# Nanobody mutations at a helical surface of a putative quinone binding protein

The surface the nanobody covers on this bacterial target, a putative quinone binding protein, consists of helices and neighboring loops, with charged side chains bordering small and hydrophobic ones. All structures and binding effects are computed, not measured.

Target sequence: MPIVPDMVGIVSADLPRSVRFYRLVGLDFPDPEGEDYVEVKTPNGYRISLNAVELDKKLTPGWVAPRGQRLSLAFLCDSPKHVDKTYAAIVAAGFEGVKEPWDAFWGQRYALVADPDGAHVSLFAPLK

Starting nanobody (VHH) sequence: EVQLVESGGGLVQAGGSLRLSCVASGISIRYALMAWYRQPPGNERDWVATIYEDVKKYADSVKGRFTVSRDNAKNTLYLQMNSLEPEDTATYYCWDHRRDIWGQGTLVTVSS

The predicted pose of the binder on its target:
Amino acid sequence: MPIVPDMVGIVSADLPRSVRFYRLVGLDFPDPEGEDYVEVKTPNGYRISLNAVELDKKLTPGWVAPRGQRLSLAFLCDSPKHVDKTYAAIVAAGFEGVKEPWDAFWGQRYALVADPDGAHVSLFAPLK
Amino acid sequence: EVQLVESGGGLVQAGGSLRLSCVASGISIRYALMAWYRQPPGNERDWVATIYEDVKKYADSVKGRFTVSRDNAKNTLYLQMNSLEPEDTATYYCWDHRRDIWGQGTLVTVSS
């Protein structure tokens, strides 16, 4: 069997709040119910998880808080207007807007929000 | 497959009350961000209220008079409108943010 990509793990300091955020961008996590790990399978079959930071601290010798935006996730909306409305809905739900929607030079309507831990998440749709 | 159907609109005198309903099918509203918008005659749709789990937000023009709520068992979103004013005259729409889907709307007419 060749090596294949299978999943991405997102570290979270507050699993219930991260679940509330990621549901707004289309990841249907179950309620954590006090657990330190939850996951979903996307329609494409890829897995995405939320891991409690306390679990990572226990498992990682010399654990250090991450710095900067080394990785980002991007979520496709069905139209440029849907990007704008989703950005507004996320901010209305109490989450951070990082950059209001704009027409990017690479041909997409694009917006940036932040998850509860400060990780940047992109919303986009093709302008055509 | 997702459908939203508003009801409860009608003619009401200023100072009166109405309760609008939005029945959802094909989606559970339990984890959905839902909103009410309204479109006054000849104008664009204006945001009225948003509900997401325990978070409720309102436009300044309706704060204290309108209350958004939901019944997860009936999969139904509500807008209770009190102390209605003629400026509240509009077609009211419910909206599901994730799928960008609107209902057909329900007309509210407030007479002076």
């Amino acid at each position: 069997m060749p090596i294949v990509p299978d999943m991405v793990g997102i570290v979270s300091a507050d699993l219930p709040r991260s679940v509330r955020f990621y549901r707004l961008v289309g990841l249907d996590f179950p309620d954590p119910e006090g657990e330190d790990y939850v996951e979903v399978k996307t329609p494409n079959g890829y897995r995405i998880s939320l891991n409690a930071v306390e679990l990572d601290k226990k498992l990682t010798p010399g654990w250090v808080a991450p710095r900067g935006q080394r990785l980002s996730l991007a979520f496709l909306c069905d139209s440029p207007k849907h990007v704008d409305k989703t950005y507004a809905a996320i901010v209305a739900a109490g989450f951070e807007g990082v950059k209001e929607p704009w027409d990017a030079f690479w041909g997409q309507r694009y917006a940036l929000v932040a998850d509860p831990d400060g990780a940047h998440v992109s919303l986009f749709a093709p302008l055509k | 497959e997702v459908q939203l159907v508003e009801s409860g609109g009608g003619l009401v005198q200023a100072g009166g009350s109405l309760r609008l309903s939005c029945v959802a099918s094909g989606i559970s509203i339990r984890y959905a961000l839902m909103a009410w918008y309204r479109q006054p005659p000849g104008n664009e749709r204006d945001w009225v209220a948003t509900i997401y789990e325990d978070v409720k937000k309102y436009a300044d023009s309706v704060k204290g008079r309108f209350t958004v709520s939901r019944d997860n068992a009936k999969n139904t979103l509500y807008l209770q409108m009190n102390s209605l004013e003629p400026e509240d005259t509009a077609t009211y729409y419910c909206w599901d943010h994730r799928r960008d889907i609107w209902g057909q709307g329900t007309l509210v007419t407030v007479s002076s």

The target's helices contribute Arg20, Arg23, Leu24, His82, Lys85, Thr86, Ala89, Ala92 and Ala93, and its loops Gly26, Asp28, Asp31, Asp78 and Ser79. Numbering is sequential along each chain and follows no antibody scheme. Each step mutates the template, the best nanobody so far; mutated residues are always the nanobody's, and their contact partners the target's.

## 1. Leu33Phe

Leu33 lies in CDR1 and has no assignable contacts, since the starting design lacks a reliable pose. The larger, aromatic side chain is predicted to be unfavorable and is dropped. The variant cannot be placed reliably either, leaving the loss unexplained.

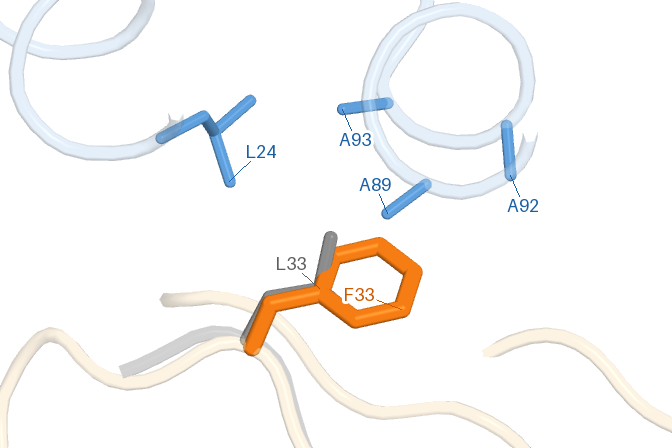
Leu33Phe with target Leu24, Ala89, Ala92 and Ala93; close-ups show the old side chain in gray, the new in orange and target residues in blue. Throughout, dashed lines are the polar contacts of just the one model drawn; the text follows the consensus of the predictions, so the two can differ.

## 2. His97Gln

His97, in CDR3, likewise has no known partners. The His97Gln variant looks like a better binder in the model and becomes the template. A defined pose emerges: Gln97 hydrogen-bonds to the Leu24 backbone and to Thr86, packs against Thr86, and bonds to His82 through its own backbone. A flexible amide that both donates and accepts hydrogen bonds probably suits this site between helices.

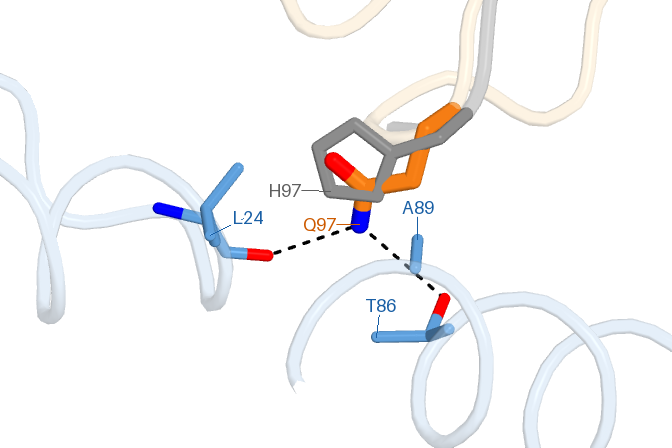
His97Gln with target Leu24, Thr86 and Ala89.

## 3. Asp100Glu

Asp100 in CDR3 forms a salt bridge with Lys85 and rests against His82 and the like-charged Asp78. Predicted affinity is essentially unaltered, so the template stays. Glu100 keeps the bridge and packing and eases the close approach of like charges, but Gln97 stops packing on Thr86. These effects may cancel.

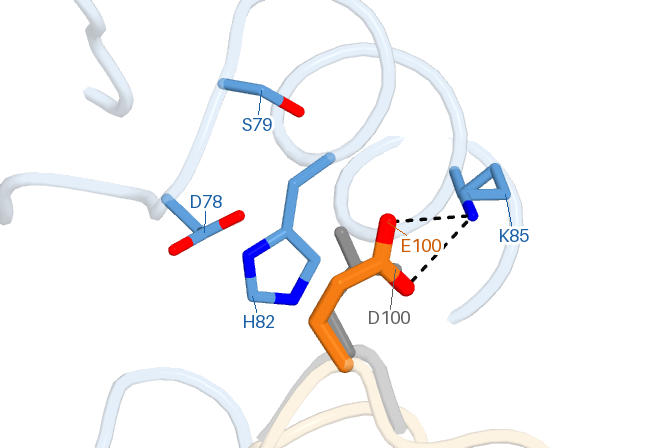
Asp100Glu with target Asp78, Ser79, His82 and Lys85.

## 4. Tyr52Met + Asp54Gln + Gln97Ser + Asp100His

In CDR2, Tyr52 hydrogen-bonds to the Arg20 backbone and packs against Arg20, Leu24 and Ala93, while Asp54 grazes Arg20. Gln97 and Asp100 make the CDR3 contacts described above. The combination is computed to be strongly unfavorable and is discarded. No reliable pose remains, plausibly because both loops lose anchors at once.

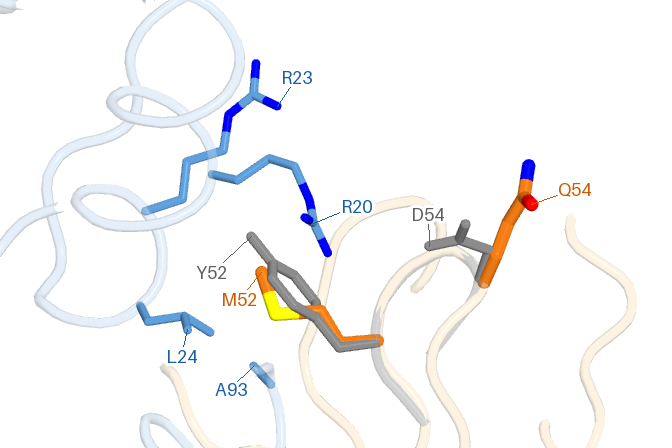
Tyr52Met and Asp54Gln overlaid on the template pose, with target Arg20, Arg23, Leu24 and Ala93.

## 5. Leu33Met + Tyr52Leu + Asp54Asn + Trp95Tyr

Leu33 rests on Leu24 and Ala89, and Trp95 in CDR3 on Lys85; Tyr52 and Asp54 both meet Arg20. This variant looks like a far worse binder in the model and is set aside. Its pose is undefined. Reshaping several packing side chains may spoil the fit, though none can be singled out.

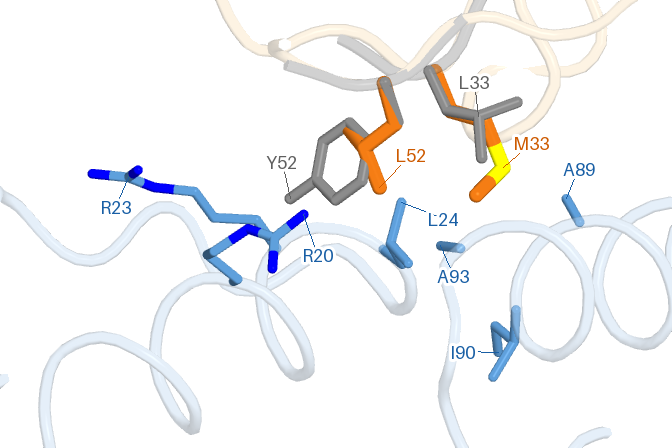
Tyr52Leu and Leu33Met overlaid on the template pose, with target Arg20, Leu24, Ala89 and Ala93.

## 6. Tyr52Glu

An acid replaces the tyrosine spanning Arg20, Leu24 and Ala93. Predicted affinity is severely compromised, and the template is retained. The variant has no dependable pose. Although arginines lie nearby, a carboxylate probably cannot substitute for a ring covering nonpolar surface.

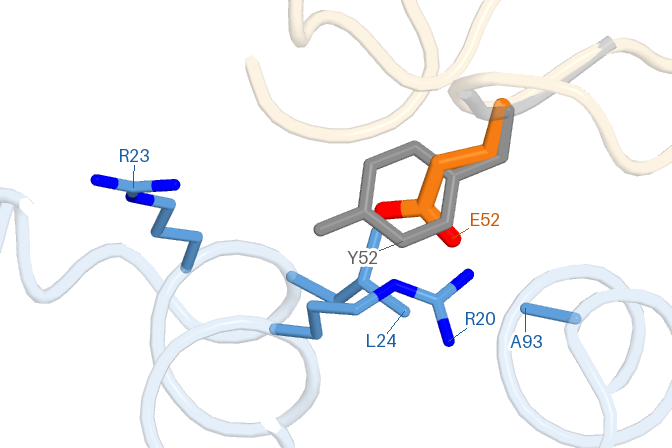
Tyr52Glu overlaid on the template pose, with target Arg20, Arg23, Leu24 and Ala93.

## 7. Tyr31Phe + Val55His + Lys57Arg + Arg99Leu

Tyr31 in CDR1 packs on Arg23 and hydrogen-bonds to the target's Asp31. In CDR2, Val55 touches Ala93 and Lys57 touches Ala92, while Arg99 in CDR3 brushes Asp78 and His82. The set is predicted to be highly unfavorable and is rejected. The pose is lost; removing the tyrosine hydroxyl and crowding the alanines are both possible causes.

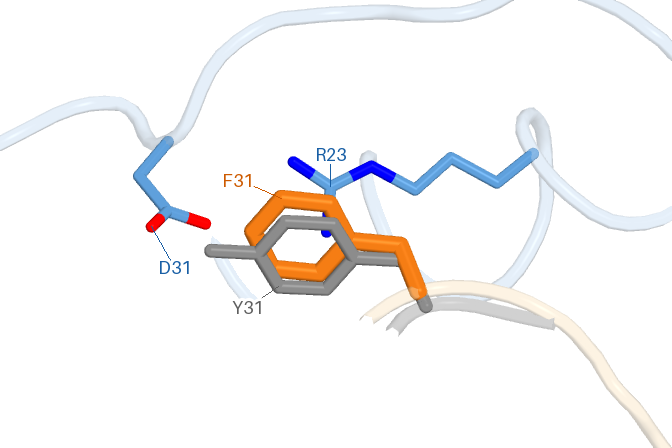
Tyr31Phe with target Arg23 and Asp31.

## 8. Asp54Gln + Val55Tyr + Arg98Thr + Asp100Thr

Arg98 in CDR3 pairs with Asp28, packs on Gly26 and hydrogen-bonds to its backbone. Asp54 skims Arg20, Val55 meets Ala93, and Asp100 pairs with Lys85. The modelled variant looks like a much poorer binder and is not kept. It cannot be placed confidently. The threonines cannot form salt bridges, and bulk at position 55 may add to the cost.

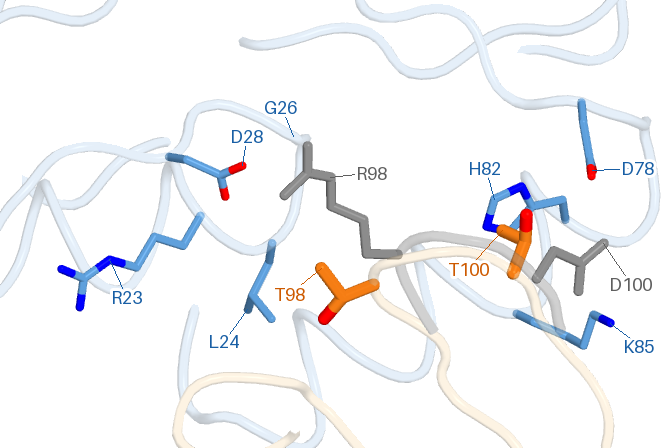
Arg98Thr and Asp100Thr overlaid on the template pose, with target Gly26, Asp28, Asp78, His82 and Lys85.

## 9. Tyr52Thr

This mutation keeps a hydroxyl but removes the ring lying against Arg20, Leu24 and Ala93. Predicted affinity falls sharply, so Tyr52 stays. Again no reliable pose is found. Every replacement tried here, whether acidic, polar or aliphatic, accompanies a large loss, suggesting that tyrosine's reach and flat surface matter.

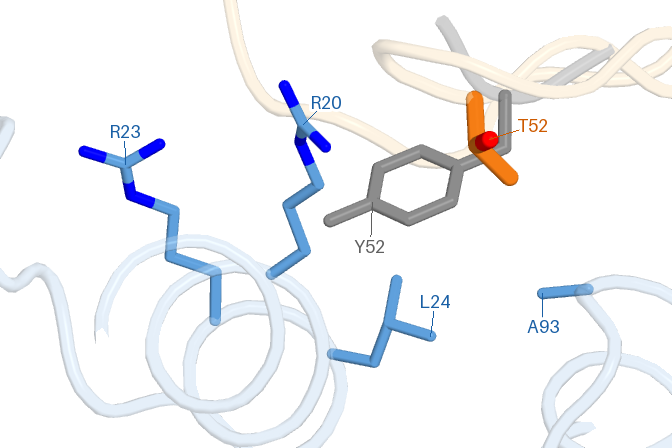
Tyr52Thr with target Arg20, Arg23, Leu24 and Ala93.

## 10. Val55Trp

Val55 makes a small hydrophobic contact with Ala93. Tryptophan is computed to be very unfavorable and is dropped. The pose dissolves, perhaps because an alanine on a helix face offers no cavity for a large ring. The histidine and tyrosine combinations fit this reading.

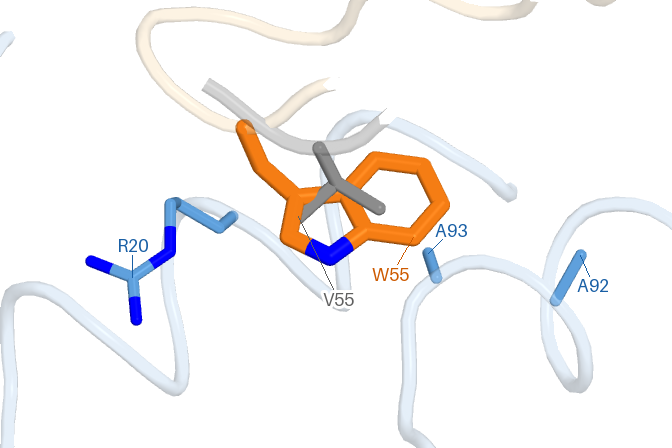
Val55Trp with target Arg20, Ala92 and Ala93.

## 11. Thr50Gln

Thr50 in CDR2 has no persistent target contact. The Thr50Gln variant is predicted to bind better and becomes the template. Gln50 packs on Ala89 and hydrogen-bonds to its backbone, so the longer side chain apparently closes a gap. Elsewhere in CDR2, Glu53 gains a salt bridge with Arg23, while Tyr52 loses its packing on Ala93.

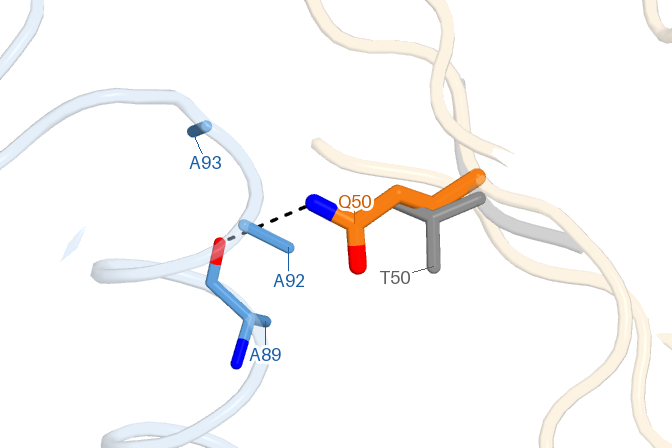
Thr50Gln with target Ala89, Ala92 and Ala93.

## 12. Arg98Lys

In this template, Arg98 hydrogen-bonds to the Arg23 backbone, packs on Gly26 and pairs with Asp28. Predicted affinity is about the same with lysine, and the template is unchanged. Lys98 gives up the hydrogen bond but keeps the packing and salt bridge, suggesting that a long, positive side chain is enough.

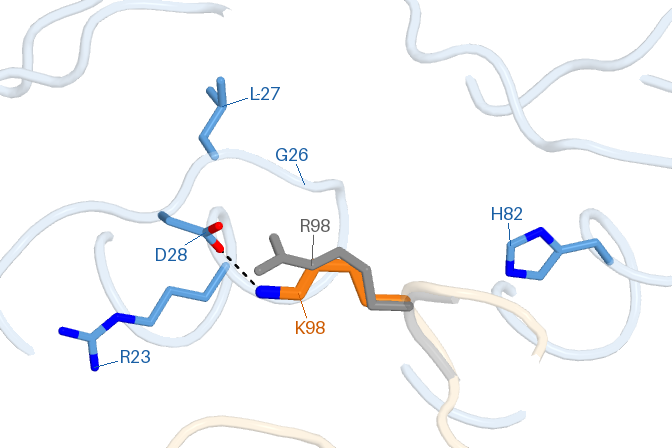
Arg98Lys with target Arg23, Gly26 and Asp28.

## 13. Ala32Leu + Lys56Ile + Arg98Lys + Asp100Asn

Ala32 in CDR1 and Lys56 in CDR2 make no steady contacts. Arg98 pairs with Asp28, and Asp100 pairs with Lys85 while sitting close to Asp78. The combination is predicted to be favorable, and all four mutations enter the template.

Asn100 loses the salt bridge but hydrogen-bonds to Asp78 and still packs on Asp78 and His82. Lys98 behaves as in step 12, Leu32 and Ile56 make no lasting contact, and Val55 regains packing on Ala93. Exchanging repulsion for a hydrogen bond is a plausible benefit, but Asp100Asn is never tested alone.

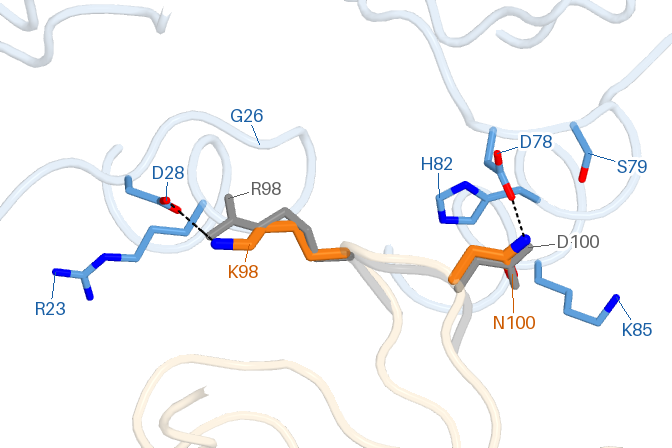
Asp100Asn and Arg98Lys with target Gly26, Asp28, Asp78, His82 and Lys85.

## 14. Tyr31Lys + Glu53Phe + Asp54Tyr + Val55Pro

Glu53 forms salt bridges with Arg20 and Arg23, and Asp54 now pairs with Arg20. Tyr31 contacts Arg23 and the target's Asp31, and Val55 touches Ala93. The variant looks like a far weaker binder in the model and is discarded. No dependable pose survives. Stripping the acids while adding lysine near the arginines probably hurts, and proline may distort CDR2.

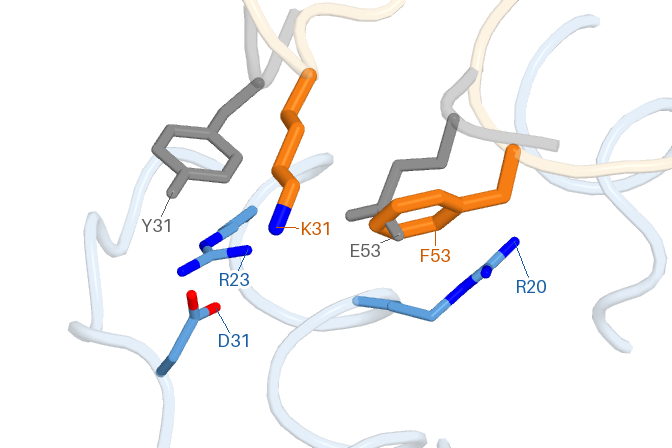
Glu53Phe and Tyr31Lys overlaid on the template pose, with target Arg20, Arg23 and Asp31.

## 15. Tyr31Arg + Leu33Ala + Glu53Gly + Lys57Arg

Tyr31 lies against Arg23, Leu33 against Leu24 and Ala89, and Lys57 against Ala92; Glu53 bridges Arg20 and Arg23. Predicted affinity is heavily compromised, and the template stands. The pose becomes uncertain. Lost hydrophobic packing and poorer charge matching are likely contributors, but cannot be separated.

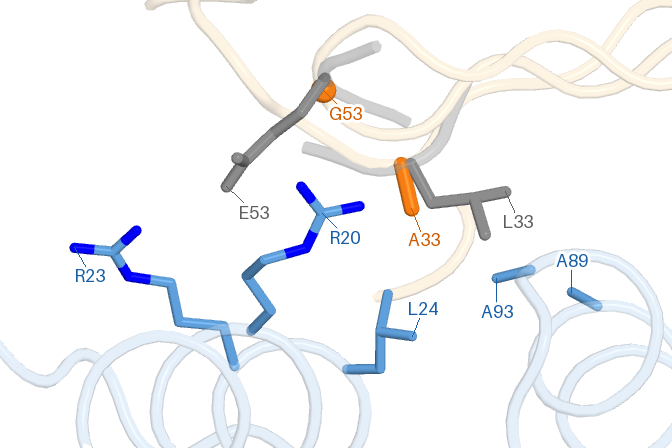
Leu33Ala and Glu53Gly overlaid on the template pose, with target Arg20, Arg23, Leu24 and Ala89.

## 16. Asn100Gln

Asn100 hydrogen-bonds to Asp78 and packs on Asp78 and His82. Lengthening it is computed to be strongly unfavorable, so asparagine stays. A pose persists: Gln100 leaves Asp78, bonds to Ser79 and still touches His82, while Gln97 regains packing on Thr86. The longer amide may overshoot Asp78, although these modest shifts do not fully explain so large a loss.

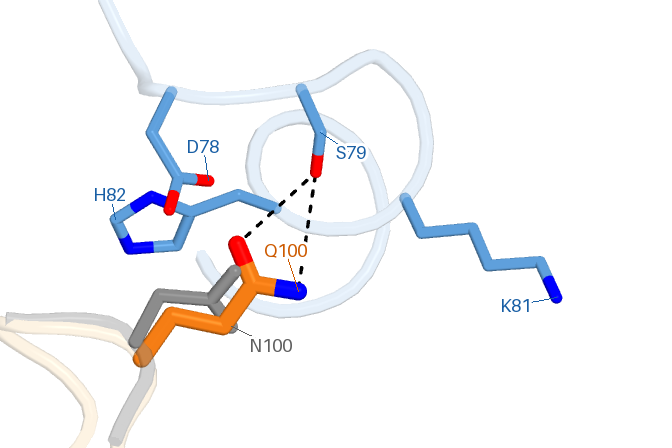
Asn100Gln with target Asp78, Ser79 and His82.

## What the predictions favor

The best design is that of step 13, carrying Ala32Leu + Thr50Gln + Lys56Ile + His97Gln + Arg98Lys + Asp100Asn. It is predicted to bind far better than the start, with moderate confidence in the interface.

Final sequence: EVQLVESGGGLVQAGGSLRLSCVASGISIRYLLMAWYRQPPGNERDWVAQIYEDVIKYADSVKGRFTVSRDNAKNTLYLQMNSLEPEDTATYYCWDQKRNIWGQGTLVTVSS

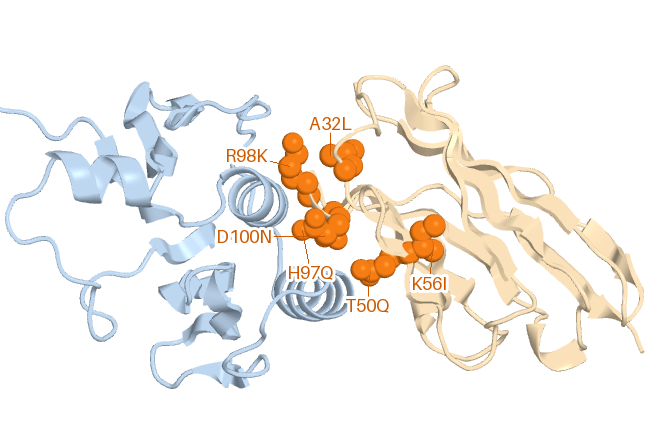
The final complex, with the target in pale blue, the nanobody in pale orange and side chains that differ from the start as orange spheres.

The predictions favor glutamine at nanobody positions 97 and 50, hydrogen-bonding to the target's helices, and tyrosine at 52 over the target's Arg20 and Leu24. Compact hydrophobic residues at 33 and 55 suit the target's Leu24, Ala89 and Ala93. Lysine or arginine serves at 98, opposite Asp28, and asparagine at 100 is part of the best combination.

With less direct evidence, they favor keeping acids at 53 and 54 toward the target's arginines, and tyrosine at 31 toward its Arg23 and Asp31. In the model, nanobody Lys57 covers the target's Ala92, and Trp95 joins framework Tyr37 and Trp102 around the target's Lys85. The clearest changes to avoid are removing the ring at 52, placing large rings at 33 or 55, and extending Asn100 to glutamine.